# Side-chain swaps in a minibinder against a Chloroflexota acyltransferase

An arginine on one strand of the target, an acyltransferase from a Chloroflexota bacterium, offered a binder three things at once: charge for salt bridges, hydrogen-bond donors, and a carbon stem to lean on. The starting design, an 84-residue minibinder, covered it and the surrounding site with an acidic loop and two helices. All structures and binding outcomes here were estimated by computation, and none was measured.

Target sequence: MSLSTLFLRFRYPRHRFGPGFRGPAGLRIRGKGQVIFGRDVSISNTSGRTALLTFGRDARIEIGDRVEIDGAGLMSATTIVVGDDAILGACLVVDTDFHAIGPSRRQPGEAASRRPIRIGRHAWIQGKATILKGVSIGDEAVVRWGSLVTADVAPRAVVMGNPALEVEER

Starting binder: MDDDDDFDDFFDDEDFEDDEEEVDELSDLLQAQVLLRKGKKPSFDVVKKFFKDPDDVDDPDDPFDLNIALFDKMQEIIMDMLDL

A model of the two together, with the target as the first chain:
């Protein structure tokens, strides 16, 4: 177990770091929710700094086995689940529109202000992409650079743009 | 070294109570990205508030450039919330 992993486990006793975790000692995790990393997860800072934020003690971020993250921002008010072998570039994954968190009061009928996100196994989320609340990304899907994903992405689909729409090439 | 006599976990910033402005800014920027997906311009208040420097956006009439600028601003705010 690396020295940086030992430091992170000491720094973040609420969070879980699976066997084989590799990441910088400066990894920042903020908020009262829980982050769980599976086996052999790798965090890099090549494309930017990875940041994990939870908004409320019931918020949860679950990272599957062998996931690679390079500069992603994950912001959870309910649940973000990343499947095994996914690759996250410097993207944003946001399961809330922040209405229930900031000074704005929750409005009547705002039960959907936070909706869980699921990123499938082997999915590749490229940099500058934004994944919005309630989206499910299918297994092996590719979200191209700079995309805004507002609707579910089918397994093995490649999507691009704002809004992200399926393209023909892989 | 600071003494931990007055330990108060309530203000360790995990609740984001001291970050209300940043959270509101993230909400505004995210909503601005969503409006771009329908070919609509972000609100004038959002553009004016966040993009005062002409170098912030290469072509503010290009939805792609504006979408990237909105993303970059959200990243800056997230780093500020982490004191980075």
């Amino acid at each position: 177990m690396s020295l940086s992993t030992l430091f992170l486990r000491f720094r973040y006793p609420r969070h879980r770091f699976g066997p084989g975790f590799r990441g910088p000692a400066g990894l920042r995790i903020r908020g009262k929710g829980q982050v769980i990393f599976g086996r052999d997860v790798s965090i890099s800072n090549t494309s930017g700094r990875t940041a994990l934020l939870t908004f409320g003690r019931d918020a949860r971020i679950e990272i599957g086995d062998r996931v690679e993250i390079d500069g992603a921002g994950l912001m959870s008010a309910t649940t973000i689940v990343v499947g095994d072998d996914a690759i996250l570039g410097a993207c944003l994954v946001v399961d809330t529109d922040f209405h229930a968190i900031g000074p704005s009061r929750r409005q009547p009928g705002e039960a959907a202000s936070r909706r869980p996100i699921r990123i499938g196994r082997h999915a590749w989320i490229q940099g500058k992409a934004t994944i919005l609340k309630g989206v499910s990304i299918g297994d092996e899907a590719v979200v191209r650079w700079g995309s805004l994903v507002t609707a579910d992405v089918a397994p093995r689909a490649v999507v691009m743009g704002n809004p992200a729409l399926e393209v023909e090439e892989r | 070294m600071d003494d931990d006599d007055d330990f108060d976990d309530f203000f360790d910033d995990e609740d984001f109570e001291d970050d209300e402005e940043e959270v509101d800014e993230l909400s505004d920027l995210l909503q601005a990205q969503v409006l771009l997906r329908k070919g609509k311009k972000p609100s004038f208040d959002v553009v004016k508030k966040f993009f005062k420097d002409p170098d912030d956006v290469d072509d503010p009439d290009d939805p792609f450039d504006l979408n990237i600028a909105l993303f970059d601003k959200m990243q800056e705010i997230i780093m500020d919330m982490l004191d980075l």

Every swap was made in the binder, and each mutant was compared with the parent sequence, the best design up to that point.

1. Once aspartate 13 to asparagine and glutamate 20 to valine were made, the binder was predicted to grip about as tightly as the parent sequence. Asn13 gave up the salt bridge to target Arg30, and Val20 left target Pro103. Neither contact seemed essential, perhaps because binder Asp19 also paired with that arginine.

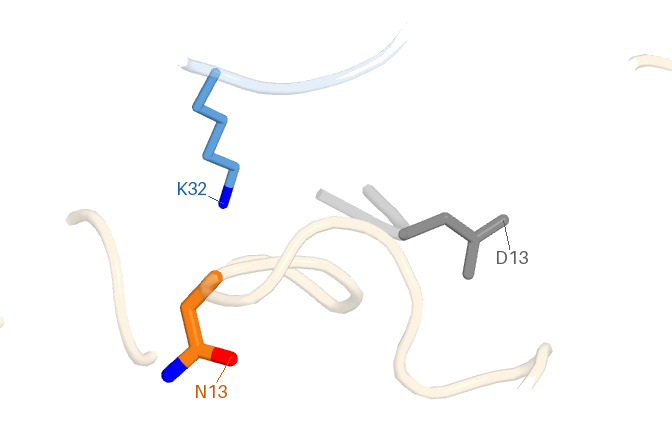
Aspartate 13 to asparagine near target Lys32, with the old binder laid onto the new pose, the old side chain gray, the new one orange and the target residue blue. Each close-up shows one of several predicted models, with close polar atoms joined by dashes; the text goes by what most predictions agree on, which may be fewer bonds.

2. I'd call aspartate 13 to asparagine, valine 23 to tyrosine and asparagine 67 to leucine a heavy loser for predicted binding. The mutant could not be placed reliably. Val23 had touched target Phe98 and Ile101, while Asn67 had hydrogen-bonded to target Asn162 and the Gly146 backbone. Since Asn13 had been tolerated, suspicion fell on the tyrosine or the amide lost at 67.

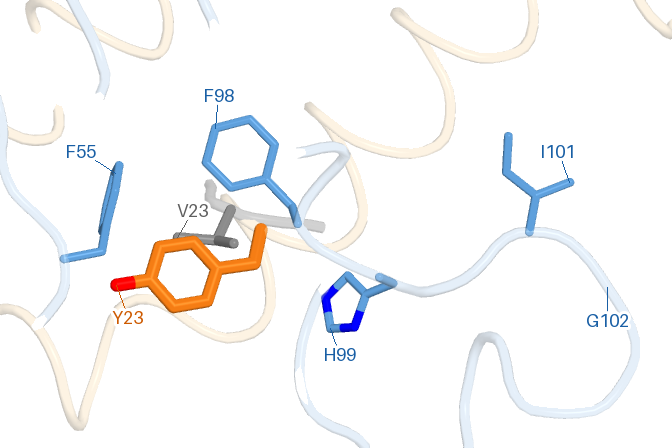
Valine 23 to tyrosine, with target Phe55, Phe98 and Ile101.

3. After leucine 26 to alanine, phenylalanine 64 to tyrosine and leucine 82 to valine, the binder showed a loss in predicted affinity. Ala26 still met target Phe98, and Tyr64 still met target Trp145. The shorter Val82, however, lost its backbone hydrogen bond to target Arg28 and its contact with target Arg30, which may have loosened that end of the helix.

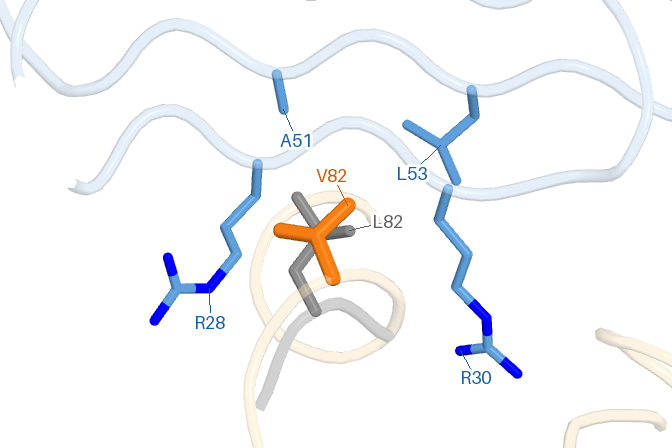
Leucine 82 to valine, with target Arg28, Arg30, Ala51 and Leu53.

4. Note on aspartate 15 to threonine, aspartate 19 to asparagine and leucine 82 to arginine: predicted binding went down. The first two swaps removed salt bridges to target Lys32 and Arg30. Arg82 let go of target Arg28 and Ala51, and the binder shifted. Removing acids and adding a positive charge probably suited this basic patch poorly.

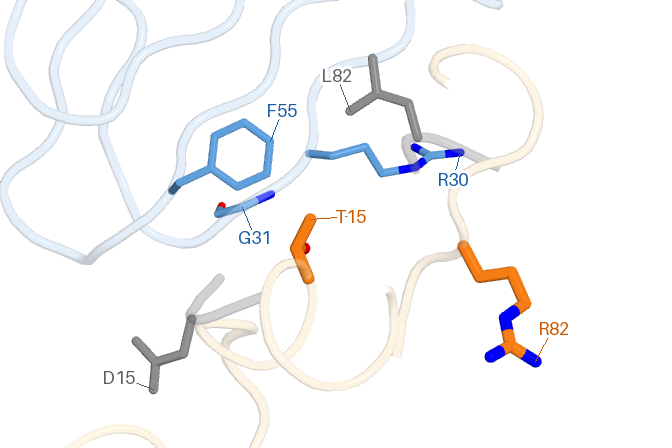
Leucine 82 to arginine and aspartate 15 to threonine near target Arg30, Gly31 and Phe55, with the old binder laid onto the new pose.

5. Introducing glutamate 14 to tryptophan and phenylalanine 71 to aspartate sharply lowered predicted binding. No trustworthy arrangement of the complex emerged. Glu14 had rested against target Lys32, and Phe71 among target Cys91, Leu92, Lys128 and Ala129. Burying a charge where that ring sat would likely be costly, though the swap was not tested alone.

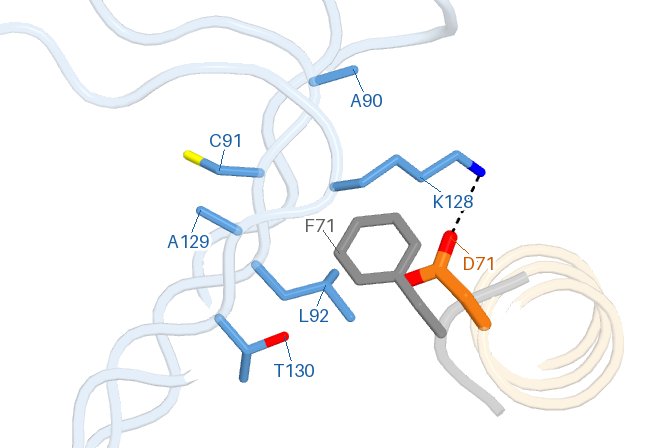
Phenylalanine 71 to aspartate, with target Cys91, Leu92, Lys128 and Ala129.

6. Once glutamate 14 to histidine, glutamate 20 to arginine and phenylalanine 64 to tyrosine were made, the modelled grip roughly matched that of the parent sequence. His14 and Arg20 only grazed target Lys32 and Pro103, and Tyr64 drifted off target Trp145. These three contacts apparently contributed little.

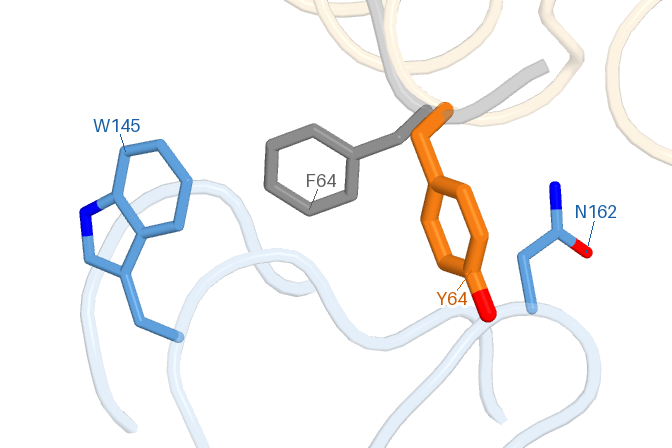
Phenylalanine 64 to tyrosine, with target Trp145 and Asn162.

7. I'd call valine 23 to glutamine, glutamine 33 to tyrosine and phenylalanine 64 to tryptophan a loser for computed binding. Gln23 traded target Ile101 for Phe55, setting a polar amide against aromatic rings, a plausible penalty. Tyr33 lost the hydrogen bond to target Thr130, although mutant 1 had shed that bond harmlessly. Trp64 stayed against target Trp145.

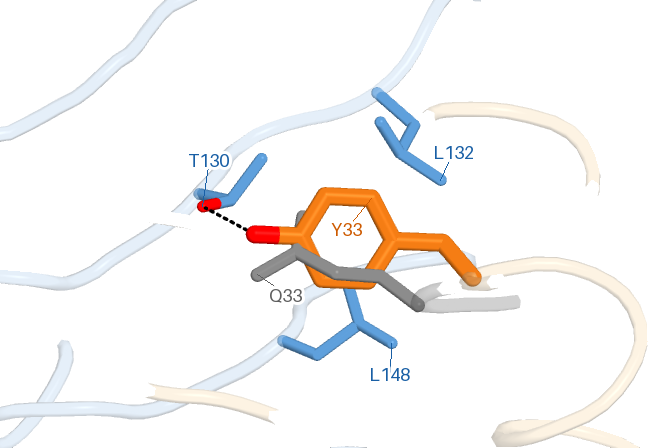
Glutamine 33 to tyrosine, with target Thr130, Leu132 and Leu148.

8. After phenylalanine 16 to asparagine, glutamine 33 to phenylalanine and arginine 37 to tryptophan, the binder showed a large loss in predicted affinity. Phe16 had covered target Arg30, Gly31, Leu53 and Phe55, and the small, polar Asn16 held none of them, probably the main cost. Phe33 could not hydrogen-bond to target Thr130, whereas Trp37 kept the bond to target Thr150.

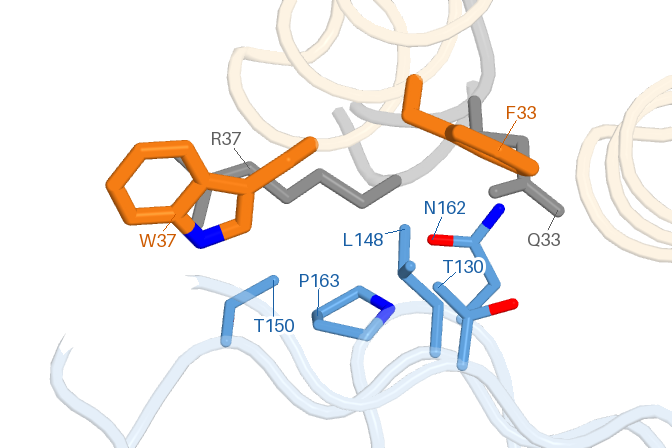
Arginine 37 to tryptophan and glutamine 33 to phenylalanine, with target Thr130, Leu148 and Thr150.

9. Note on glutamate 14 to tryptophan, phenylalanine 71 to lysine and leucine 84 to tryptophan: predicted binding went far down. The contacts alone did not explain it. Trp14 found new partners, including target Phe55 and Ile101, and Trp84 kept the old ones. Lys71 left target Cys91 but hydrogen-bonded to the target's Lys128 backbone. Burying its charge may have outweighed that bond, though Trp14, shared with mutant 5, was also suspect.

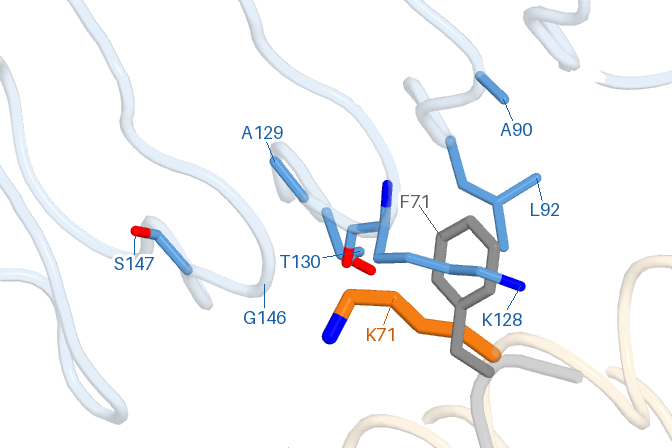
Phenylalanine 71 to lysine, with target Leu92, Lys128, Ala129 and Thr130.

10. Introducing phenylalanine 64 to leucine, isoleucine 68 to valine and leucine 82 to isoleucine left predicted binding intact. Leu64 moved from target Trp145 to Gly146, and Val68 still touched target Lys128 and Trp145. Unlike valine and arginine, isoleucine at 82 preserved the backbone hydrogen bond to target Arg28, suggesting that a leucine-sized hydrophobic group kept the helix seated.

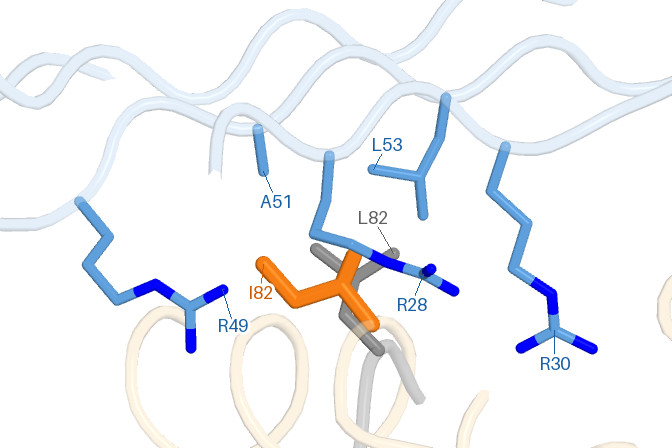
Leucine 82 to isoleucine, with target Arg28, Arg49 and Ala51.

11. Once aspartate 13 to asparagine, phenylalanine 71 to tyrosine and methionine 74 to phenylalanine were made, the binder was predicted to grip far more loosely. Asn13 again lost its salt bridge. Tyr71 hydrogen-bonded to the target's Ala90 backbone but left Ala129, while Phe74 spread beyond target Leu92 to Met75, Val94 and Phe98. Contacts elsewhere fell away, so the two enlarged side chains may have crowded the interface.

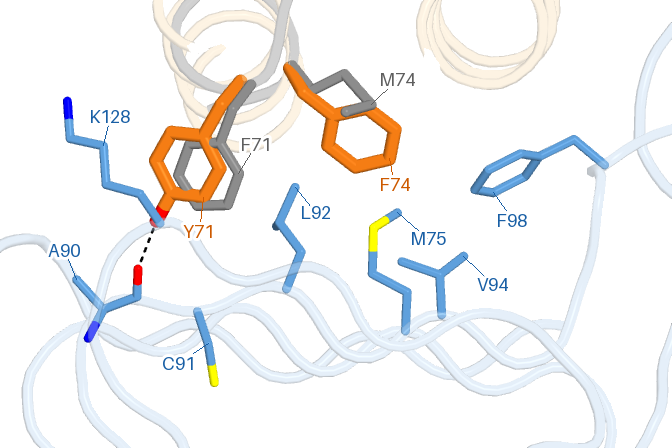
Phenylalanine 71 to tyrosine and methionine 74 to phenylalanine, with target Met75, Ala90, Leu92 and Phe98.

12. I'd call leucine 30 to valine with glutamine 33 to lysine a winner for predicted binding, and this mutant became the parent sequence. Where Leu30 had touched target Leu132, Val30 settled against target Asp97 and Phe98. Lys33 kept the hydrogen bond to target Thr130 and lay against that residue as well as target Leu148. Its long carbon stem and polar tip plausibly suited this mixed surface, but either swap could have brought the gain.

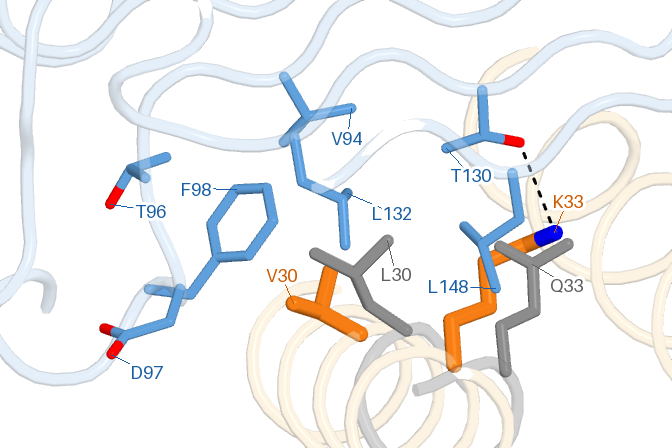
Leucine 30 to valine and glutamine 33 to lysine, with target Asp97, Phe98, Thr130, Leu132 and Leu148.

13. After valine 23 to phenylalanine, valine 34 to tyrosine and arginine 37 to alanine, the binder showed a gain in predicted affinity and became the new parent sequence. Phe23 added target Phe55 to Phe98 and Ile101. Val34 had only brushed target Leu132, whereas Tyr34 covered it and target Thr150. The added packing probably outweighed the hydrogen bond to Thr150 that Ala37 surrendered. The ring's fit at 23 also argued against size alone as the trouble in mutant 2.

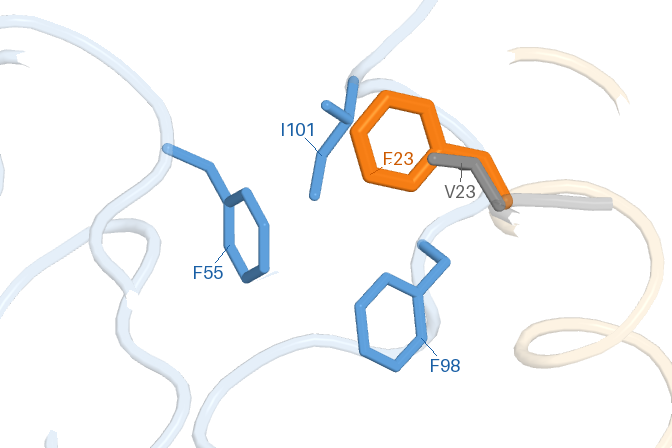
Valine 23 to phenylalanine, with target Phe55, Phe98 and Ile101.

14. Note on glutamine 75 to lysine and methionine 79 to leucine: predicted binding stayed put, and the parent sequence was retained. Gln75 had scarcely reached target Gly71, while Lys75 hydrogen-bonded to the backbones of target Arg49 and Gly71. Leu79 kept methionine's contact with that arginine. The new bonds may merely have replaced bonds to water.

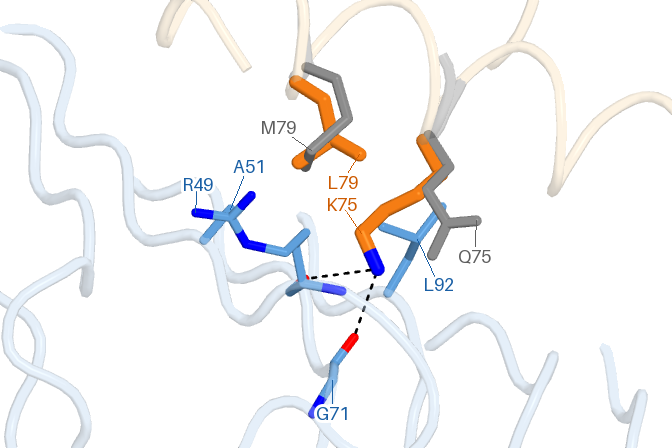
Glutamine 75 to lysine and methionine 79 to leucine, with target Arg49 and Gly71.

15. Introducing aspartate 3 to methionine, glutamine 31 to glutamate and glycine 39 to arginine left predicted binding about the same, and the swaps were not kept. Positions 3 and 31 had no lasting target contact before or after, and Arg39 only skimmed target Asn162, Pro163 and Leu165.

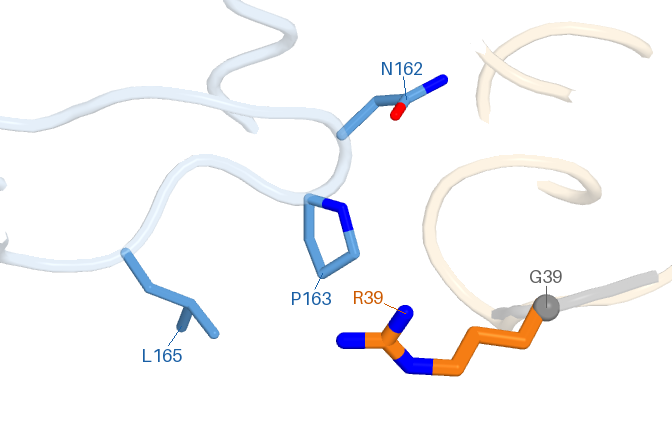
Glycine 39 to arginine, with target Asn162, Pro163 and Leu165.

The best design was mutant 13, which carried Phe23, Val30, Lys33, Tyr34 and Ala37, all on one helix. It was predicted to bind far better than the start, with a confidently modelled interface.

Final binder: MDDDDDFDDFFDDEDFEDDEEEFDELSDLVQAKYLLAKGKKPSFDVVKKFFKDPDDVDDPDDPFDLNIALFDKMQEIIMDMLDL

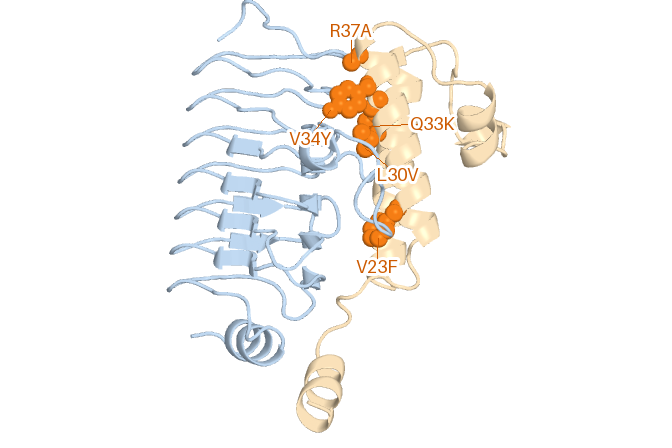
The whole final complex, with the target pale blue, the binder pale orange and the side chains that differ from the start as orange spheres.

The predictions favored a binder with phenylalanines at 16, over target Leu53 and Phe55; at 23, against target Phe55, Phe98 and Ile101; and at 71, beside target Cys91 and Leu92. They also favored a compact valine at 30 paired with lysine at 33, and tyrosine at 34 alongside alanine at 37. Near the target's Arg28 and Arg30, they preferred leucine or isoleucine at binder position 82 and a loop that kept acids such as Asp19. Binder positions 20 and 64 were more forgiving.

Because swaps always came in groups, the things to avoid remained inferences: polar side chains at 16 or 23, aromatics at 33, charge at 71, extra bulk at 71 and 74 together, and a shortened or positively charged side chain at 82.